A glutamate on a helix stood out at this site on the target, a helix-turn-helix domain-containing protein from Rhodovulum: the starting nanobody's CDR3 hydrogen-bonded to it through both backbone and side chains. All structures and outcomes here came from computation, not experiment.

Target sequence: MTDSYPKPPAHAAPYVDILGSALAVRFLMAFGGAELYWAENPGERSRVVQIVGVDLASALARADLPPRVPLAKPWLAACLAHEGLSVAEIARTLHASDVAVRGWLRKNPYRPSPAMWGDA

Starting binder: QVQLQESGGGLVQAGGSLRLSCAASGNLLRFLIIGWYRQAPGKEREFVASIYLNGVTNYADSVKGRFTISRDNAKNTVYLQMNSLKPEDTAVYYCAVRELSGGRSPSESAYWGQGTQVTVSS

Predicted complex (target, then binder):
Amino acid sequence: MTDSYPKPPAHAAPYVDILGSALAVRFLMAFGGAELYWAENPGERSRVVQIVGVDLASALARADLPPRVPLAKPWLAACLAHEGLSVAEIARTLHASDVAVRGWLRKNPYRPSPAMWGDA
Amino acid sequence: QVQLQESGGGLVQAGGSLRLSCAASGNLLRFLIIGWYRQAPGKEREFVASIYLNGVTNYADSVKGRFTISRDNAKNTVYLQMNSLKPEDTAVYYCAVRELSGGRSPSESAYWGQGTQVTVSS
């Protein structure tokens, strides 16, 4: 297993431990800053299940996580840059300015991936 | 693997409207970015519009105010409403989606539709 995503901050690490880096990135982008009810037997209509699947949604519910999902935008920016998104694409994805994204990427090292297509 | 099925293209007179659809075989929440691109004969493919997972949209300057991207997550379908069409909009229109690959190749994280022809007569 080669997970080359940047190392998560302490508050995001439990999510990465359960989901893996790619799913944790999607999860935190979808729910960061929200309060979640942790249902141990989530139904197929659950927004969490739609993102991570029923088994991992159940695992999250059992993990004694706080109800408020953390924001981790500097780490998310580094992960998206690792995936080859441009600064503009990252800014749109994270609802942030280009200046903020550039600052986050300067402070959060990442390993560049092969070039990806984009809208710029 | 994701399959994308475009529809709604055709022949229309200048000033007319068309609505393109892109049906995805999977859940749209999987994708970070969903977009429309176009390629006219003898030209490079160019960006038209995109919608991000959080609902933010982005448009090429040449289509701003005339085209609208939207999605229906329940139907796993993305739309491009094209109004006030001009002959310069004539092209094959492609939908494309991007997901996280964990740092793998772009072909493992990006998927393209087959394209639908839009022809705007003067």

Besides that glutamate, Glu83, the target offered Leu85 to CDR1, a helix bearing Glu89, Arg92 and Thr93 to CDR2, and Trp117 to the framework and CDR3. Each mutant was built on the best design so far, called the template.

Introducing lysine in place of Ser101 gave a large decline in predicted binding. This CDR3 serine had hydrogen-bonded to target Glu83 through both backbone and hydroxyl. The mutant could not be placed reliably, suggesting that an opposite charge was no substitute for that short-range geometry.

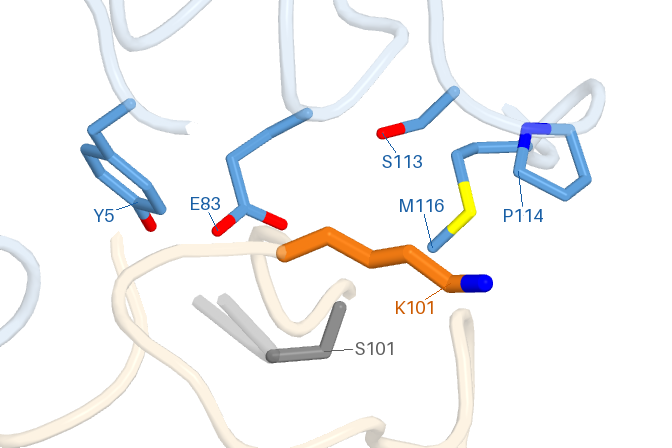
Lysine in place of Ser101, overlaid on the template pose near target Tyr5, Glu83 and Met116, with the old side chain gray, the new orange and target residues blue. Here and below, any dashes link polar atoms that lie close in one sampled model; the text counts only contacts that most of the models share.

Model output for glutamate in place of Leu32 and lysine in place of Tyr52: severely impaired binding, with no dependable pose. In CDR1, Leu32 had rested on target Met29 and Leu85; in CDR2, Tyr52 had covered target Glu89, Arg92 and Thr93. Either new charge could have spoiled that packing.

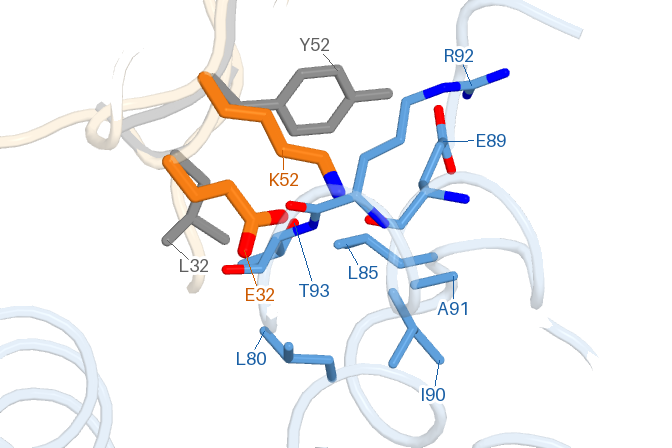
Glutamate in place of Leu32 and lysine in place of Tyr52, overlaid near target Leu85, Glu89 and Arg92.

For the mutant with serine in place of Arg98 and arginine in place of Gly102, predicted affinity decreased sharply. Both original CDR3 residues had hydrogen-bonded to target Glu83, and Arg98 had also lain against target Met116 and Trp117. With the pose uncertain, lost packing and added crowding both remained plausible.

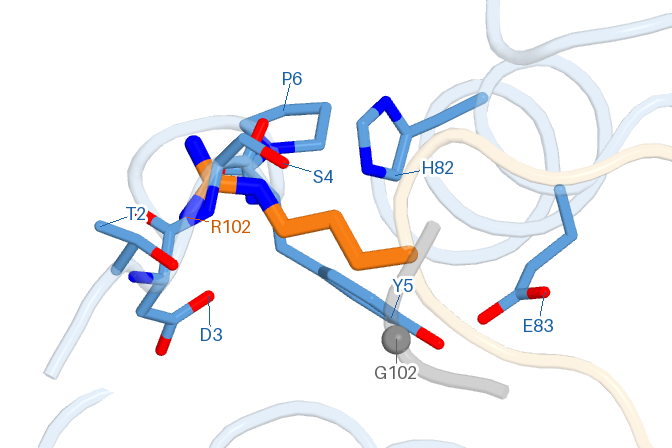
Arginine in place of Gly102, overlaid near target Ser4, Tyr5 and Glu83.

Tyrosine in place of Leu29, with phenylalanine in place of Ala110: a large predicted regression from the template. Leu29 in CDR1 had touched target Gln50, and Ala110 in CDR3 target Trp117. Either ring may have been too bulky, but no trustworthy complex emerged to show it.

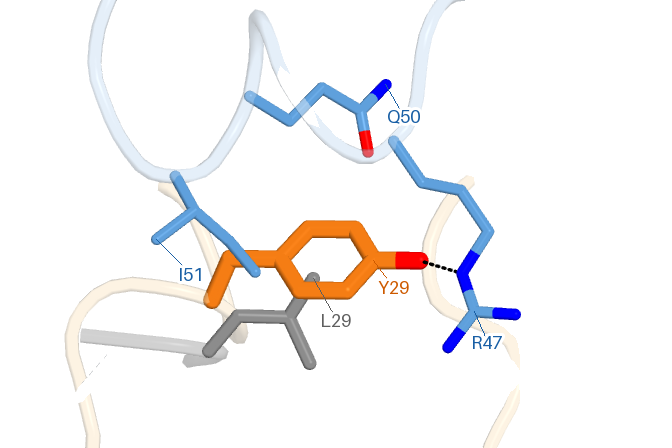
Tyrosine in place of Leu29, near target Arg47, Gln50 and Ile51.

Once isoleucine stood in place of both Leu32 and Leu53, computed affinity was higher. Binder Ile32 kept target Leu85 but left target Met29, and CDR2 position 53 lost its faint contact with that methionine. These losses did not explain the gain. The pair became part of the template.

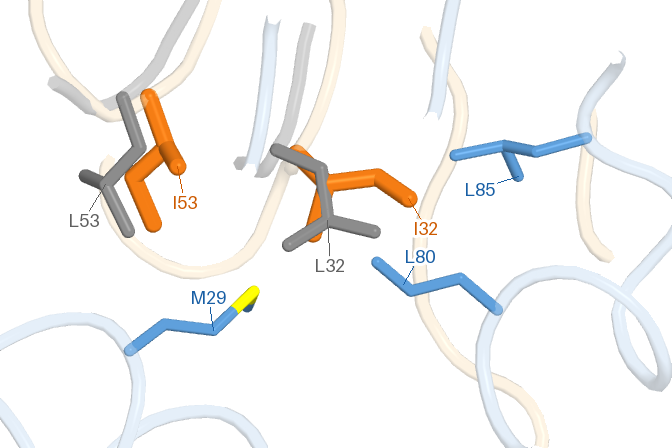
Isoleucine in place of Leu32 and Leu53, near target Met29, Leu80 and Leu85.

With tyrosine in place of Val56 and aspartate in place of Ser107, the binder was predicted to be inferior. The CDR2 tyrosine kept target Arg92 and added His95, while CDR3 position 107 still only grazed target Met116. The extra packing left the decline unexplained.

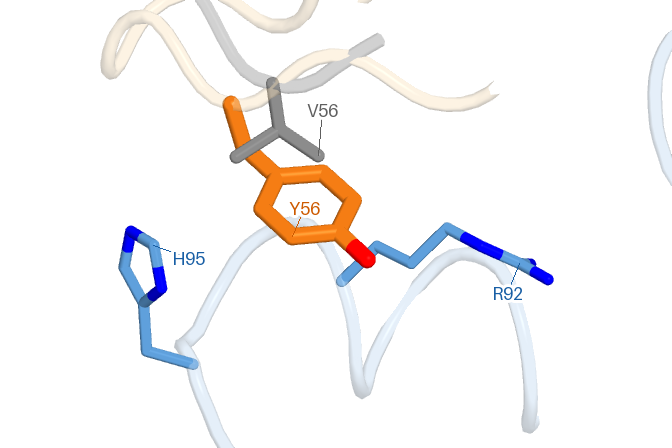
Tyrosine in place of Val56, beside target Arg92 and His95.

Introducing proline in place of Glu99 and methionine in place of Gly102 brought a steep decline in modelled binding and an unresolved pose. Binder Glu99 had made no lasting contact, whereas the Gly102 backbone had bonded to target Glu83. Either mutation might have distorted CDR3.

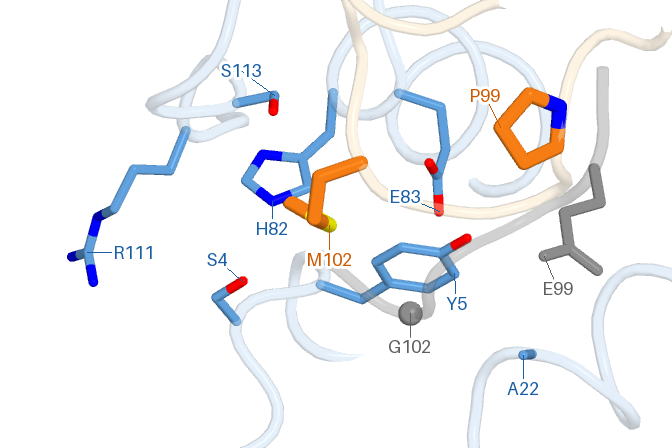
Proline in place of Glu99 and methionine in place of Gly102, overlaid near target Tyr5, His82 and Glu83.

Model output for arginine in place of Ile32 and isoleucine in place of Ser107: greatly impaired binding, without a credible pose. Binder Ser107 had been peripheral, so a charge against hydrophobic target Leu85 seemed the likelier cause, though it was not tested alone.

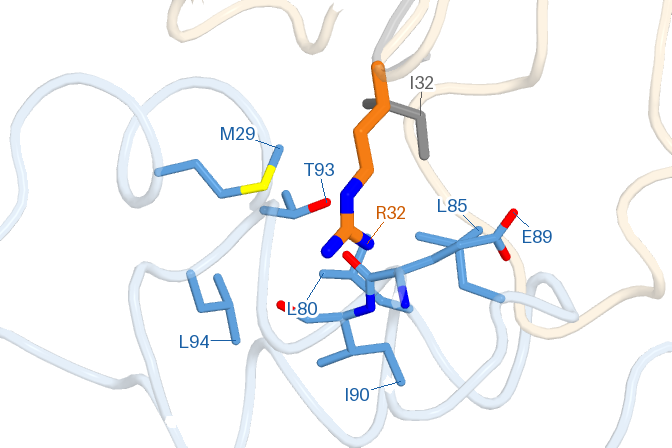
Arginine in place of Ile32, overlaid near target Met29, Leu80 and Leu85.

For the mutant with tyrosine in place of Gly102 and leucine in place of Ser105, expected affinity fell heavily, and placement was unreliable. Binder Ser105 had lacked a steady partner, pointing tentatively to the glycine at target Glu83. Glycine permits turns that other residues resist.

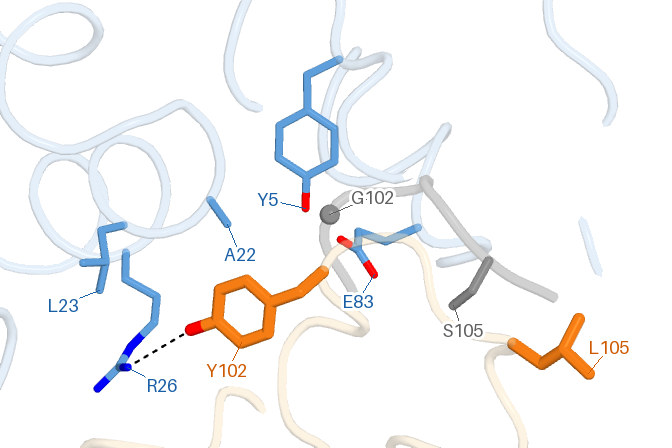
Tyrosine in place of Gly102 and leucine in place of Ser105, near target Tyr5, Arg26 and Glu83.

Leucine in place of Ile32, with lysine in place of Ser105: a major computed regression. The leucine touched target Met29, Leu80, Glu83 and Leu85, and the lysine found no steady partner. However, binder Ile33 lost target Leu85 and Glu89, and binder Tyr52 lost its hydrogen bond to target Arg92. Those losses perhaps outweighed the new packing.

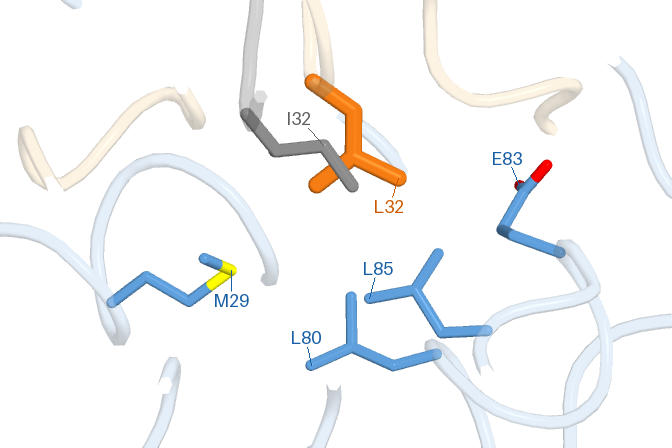
Leucine in place of Ile32, among target Met29, Leu80, Glu83 and Leu85.

Once lysine stood in place of Leu100, predicted affinity was much lower, and no convincing pose remained. This CDR3 leucine had nestled against target Ala22, Val25, Arg26 and Glu83. A positive charge probably suited neither the nonpolar surface nor the nearby arginine.

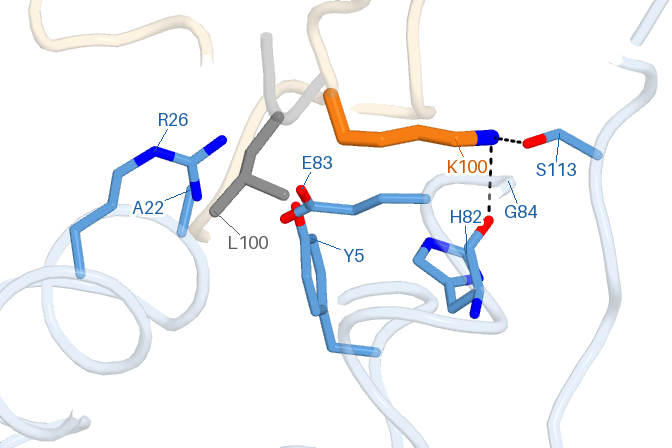
Lysine in place of Leu100, near target Ala22, Arg26 and Glu83.

With serine in place of Gly103, the modelled binder proved inferior. This CDR3 glycine had brushed target Ser4, Tyr5, His82 and Glu83; serine held none of them steadily. Binder Tyr37 gained a hydrogen bond to the target Gly118 backbone while binder Tyr52 lost its bond to target Arg92, suggesting that even a small side chain shifted the fit.

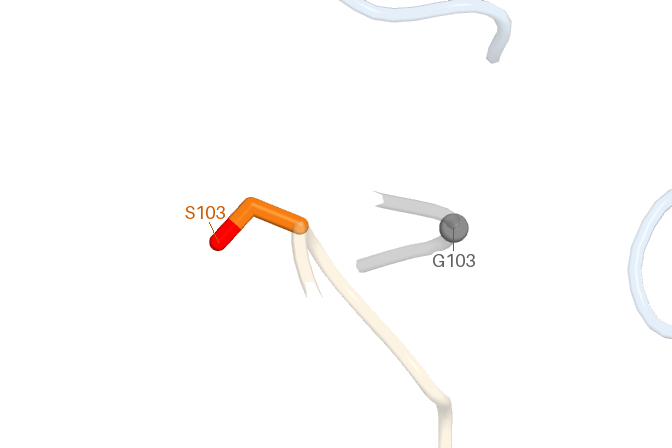
Serine in place of Gly103, with the template overlaid on the new pose and no target residue close enough to draw.

Introducing glycine in place of Leu29 and valine in place of Asn58 improved predicted binding. Binder Gly29 gave up target Gln50 but kept a backbone hydrogen bond to target Arg26, and Val58 in CDR2 still leaned on target Arg92. Binder Gly102 gained a backbone bond with target Ser4, which may have helped. Neither mutation could be credited alone, and both were kept.

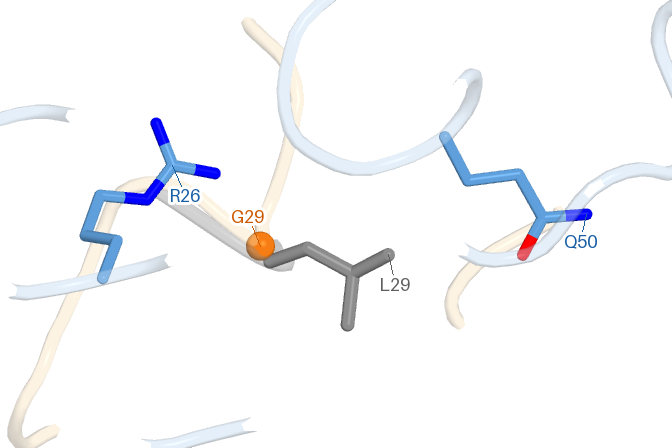
Glycine in place of Leu29, near target Arg26 and Gln50.

Model output for threonine in place of Ser101: improved binding. The backbone and hydroxyl bonds to target Glu83 persisted, so contacts alone did not explain it. Unlike lysine, threonine preserved the short hydroxyl side chain, and its branching may have steadied the loop. It joined the template.

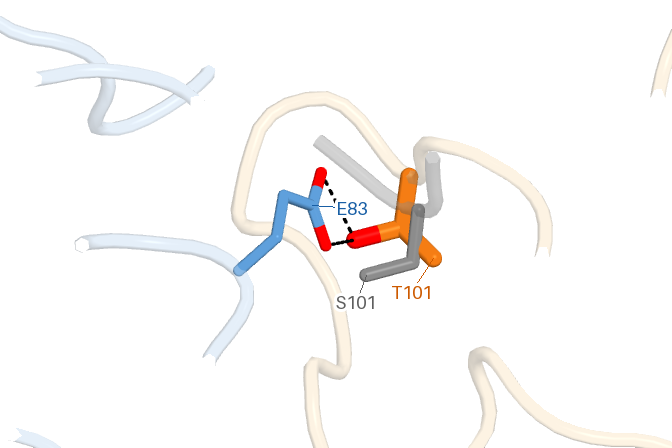
Threonine in place of Ser101, beside target Glu83.

For the mutant with glycine in place of Tyr52, computed affinity decreased greatly, leaving no reliable pose. The tyrosine had spanned target Glu89, Arg92 and Thr93 and hydrogen-bonded to the arginine. Removing it probably cost CDR2 its anchor on that helix.

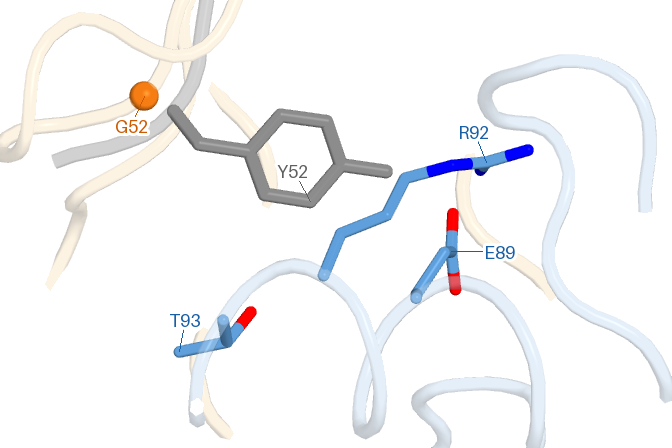
Glycine in place of Tyr52, overlaid near target Glu89, Arg92 and Thr93.

Glutamate in place of Arg30, with arginine in place of Pro106: a severe predicted regression. Arg30 in CDR1 had only skimmed target Arg26, while Pro106 in CDR3 had pressed against target Glu83. Losing proline's rigidity was a possible cause, but the doubtful pose settled nothing.

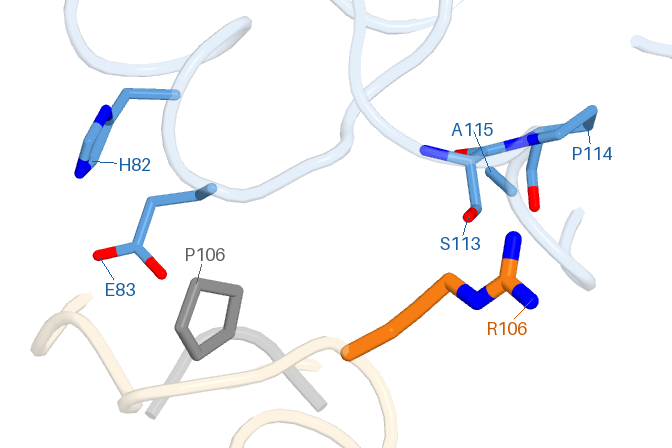
Arginine in place of Pro106, overlaid near target His82, Glu83 and Pro114.

Once isoleucine stood in place of Tyr52 and tyrosine in place of Gly102, expected affinity was far lower, and the complex was ill defined. Isoleucine could not supply the hydrogen bond to target Arg92, and the new ring may have disrupted the binder's backbone bonds to target Ser4, Tyr5 and Glu83.

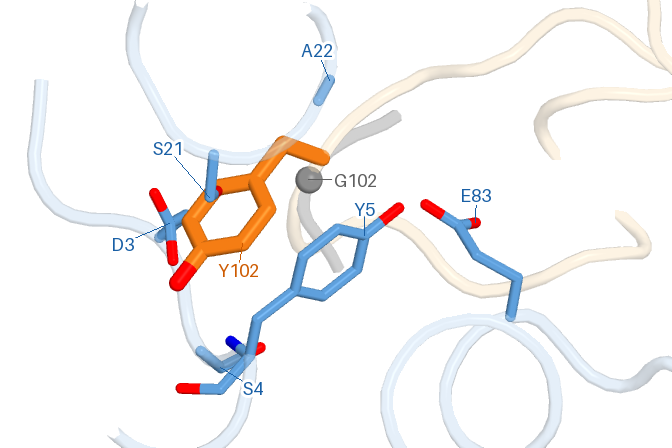
Tyrosine in place of Gly102, overlaid near target Ser4, Tyr5 and Glu83.

With leucine in place of Arg98, the binder was predicted to be about equivalent. Leucine lay against target Leu85 and Trp117 as arginine had, and binder Ile33 gained contact with that tryptophan. Nonpolar bulk seemed to matter more here than charge. The template stayed unchanged.

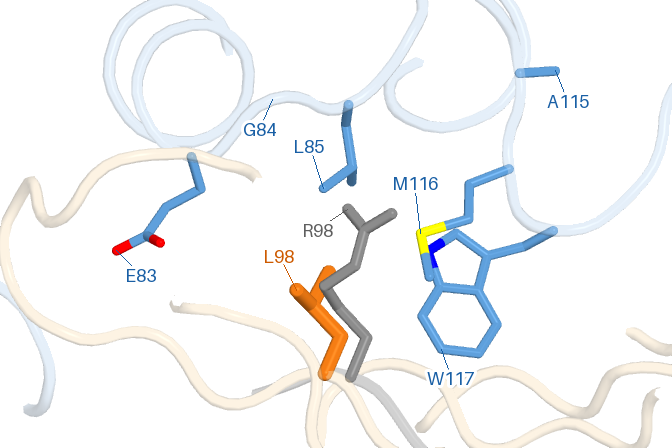
Leucine in place of Arg98, near target Leu85 and Trp117.

The best design carried glycine in place of Leu29, isoleucine in place of Leu32 and Leu53, valine in place of Asn58 and threonine in place of Ser101. It was predicted to bind far better than the start.

Final binder: QVQLQESGGGLVQAGGSLRLSCAASGNLGRFIIIGWYRQAPGKEREFVASIYINGVTVYADSVKGRFTISRDNAKNTVYLQMNSLKPEDTAVYYCAVRELTGGRSPSESAYWGQGTQVTVSS

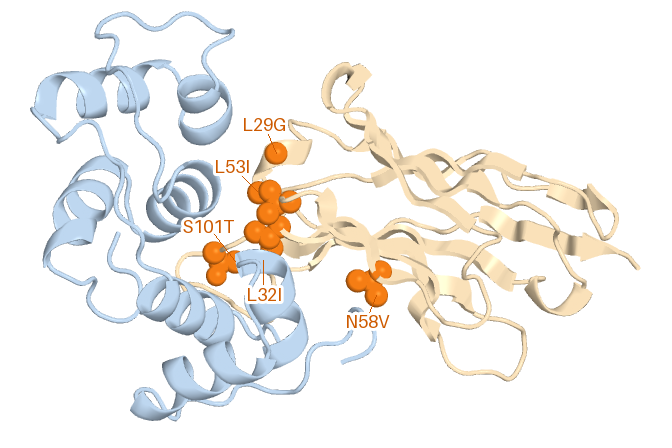
The final complex, with the target pale blue, the binder pale orange and side chains that differ from the start as orange spheres.

The predictions favored a CDR3 fitted closely around target Glu83: hydrophobic Leu100, a small hydroxyl residue at 101, preferably threonine, glycines at 102 and 103 for backbone hydrogen bonds, and Pro106 alongside. In CDR2 they favored aromatic Tyr52 across the target's Glu89, Arg92 and Thr93, supported by binder Asn54 bonding to that helix's backbone. Binder Ile32 and Ile33 covered target Leu85, while binder Tyr37, Ala96, Ala110 and either arginine or leucine at 98 met target Trp117.

They disfavored lysine at binder position 100 or 101, serine at 103 and removal of the Tyr52 side chain. Charge at 32 and bulk at 102 also fared badly, though always alongside another mutation. Added contact did not by itself improve predicted binding.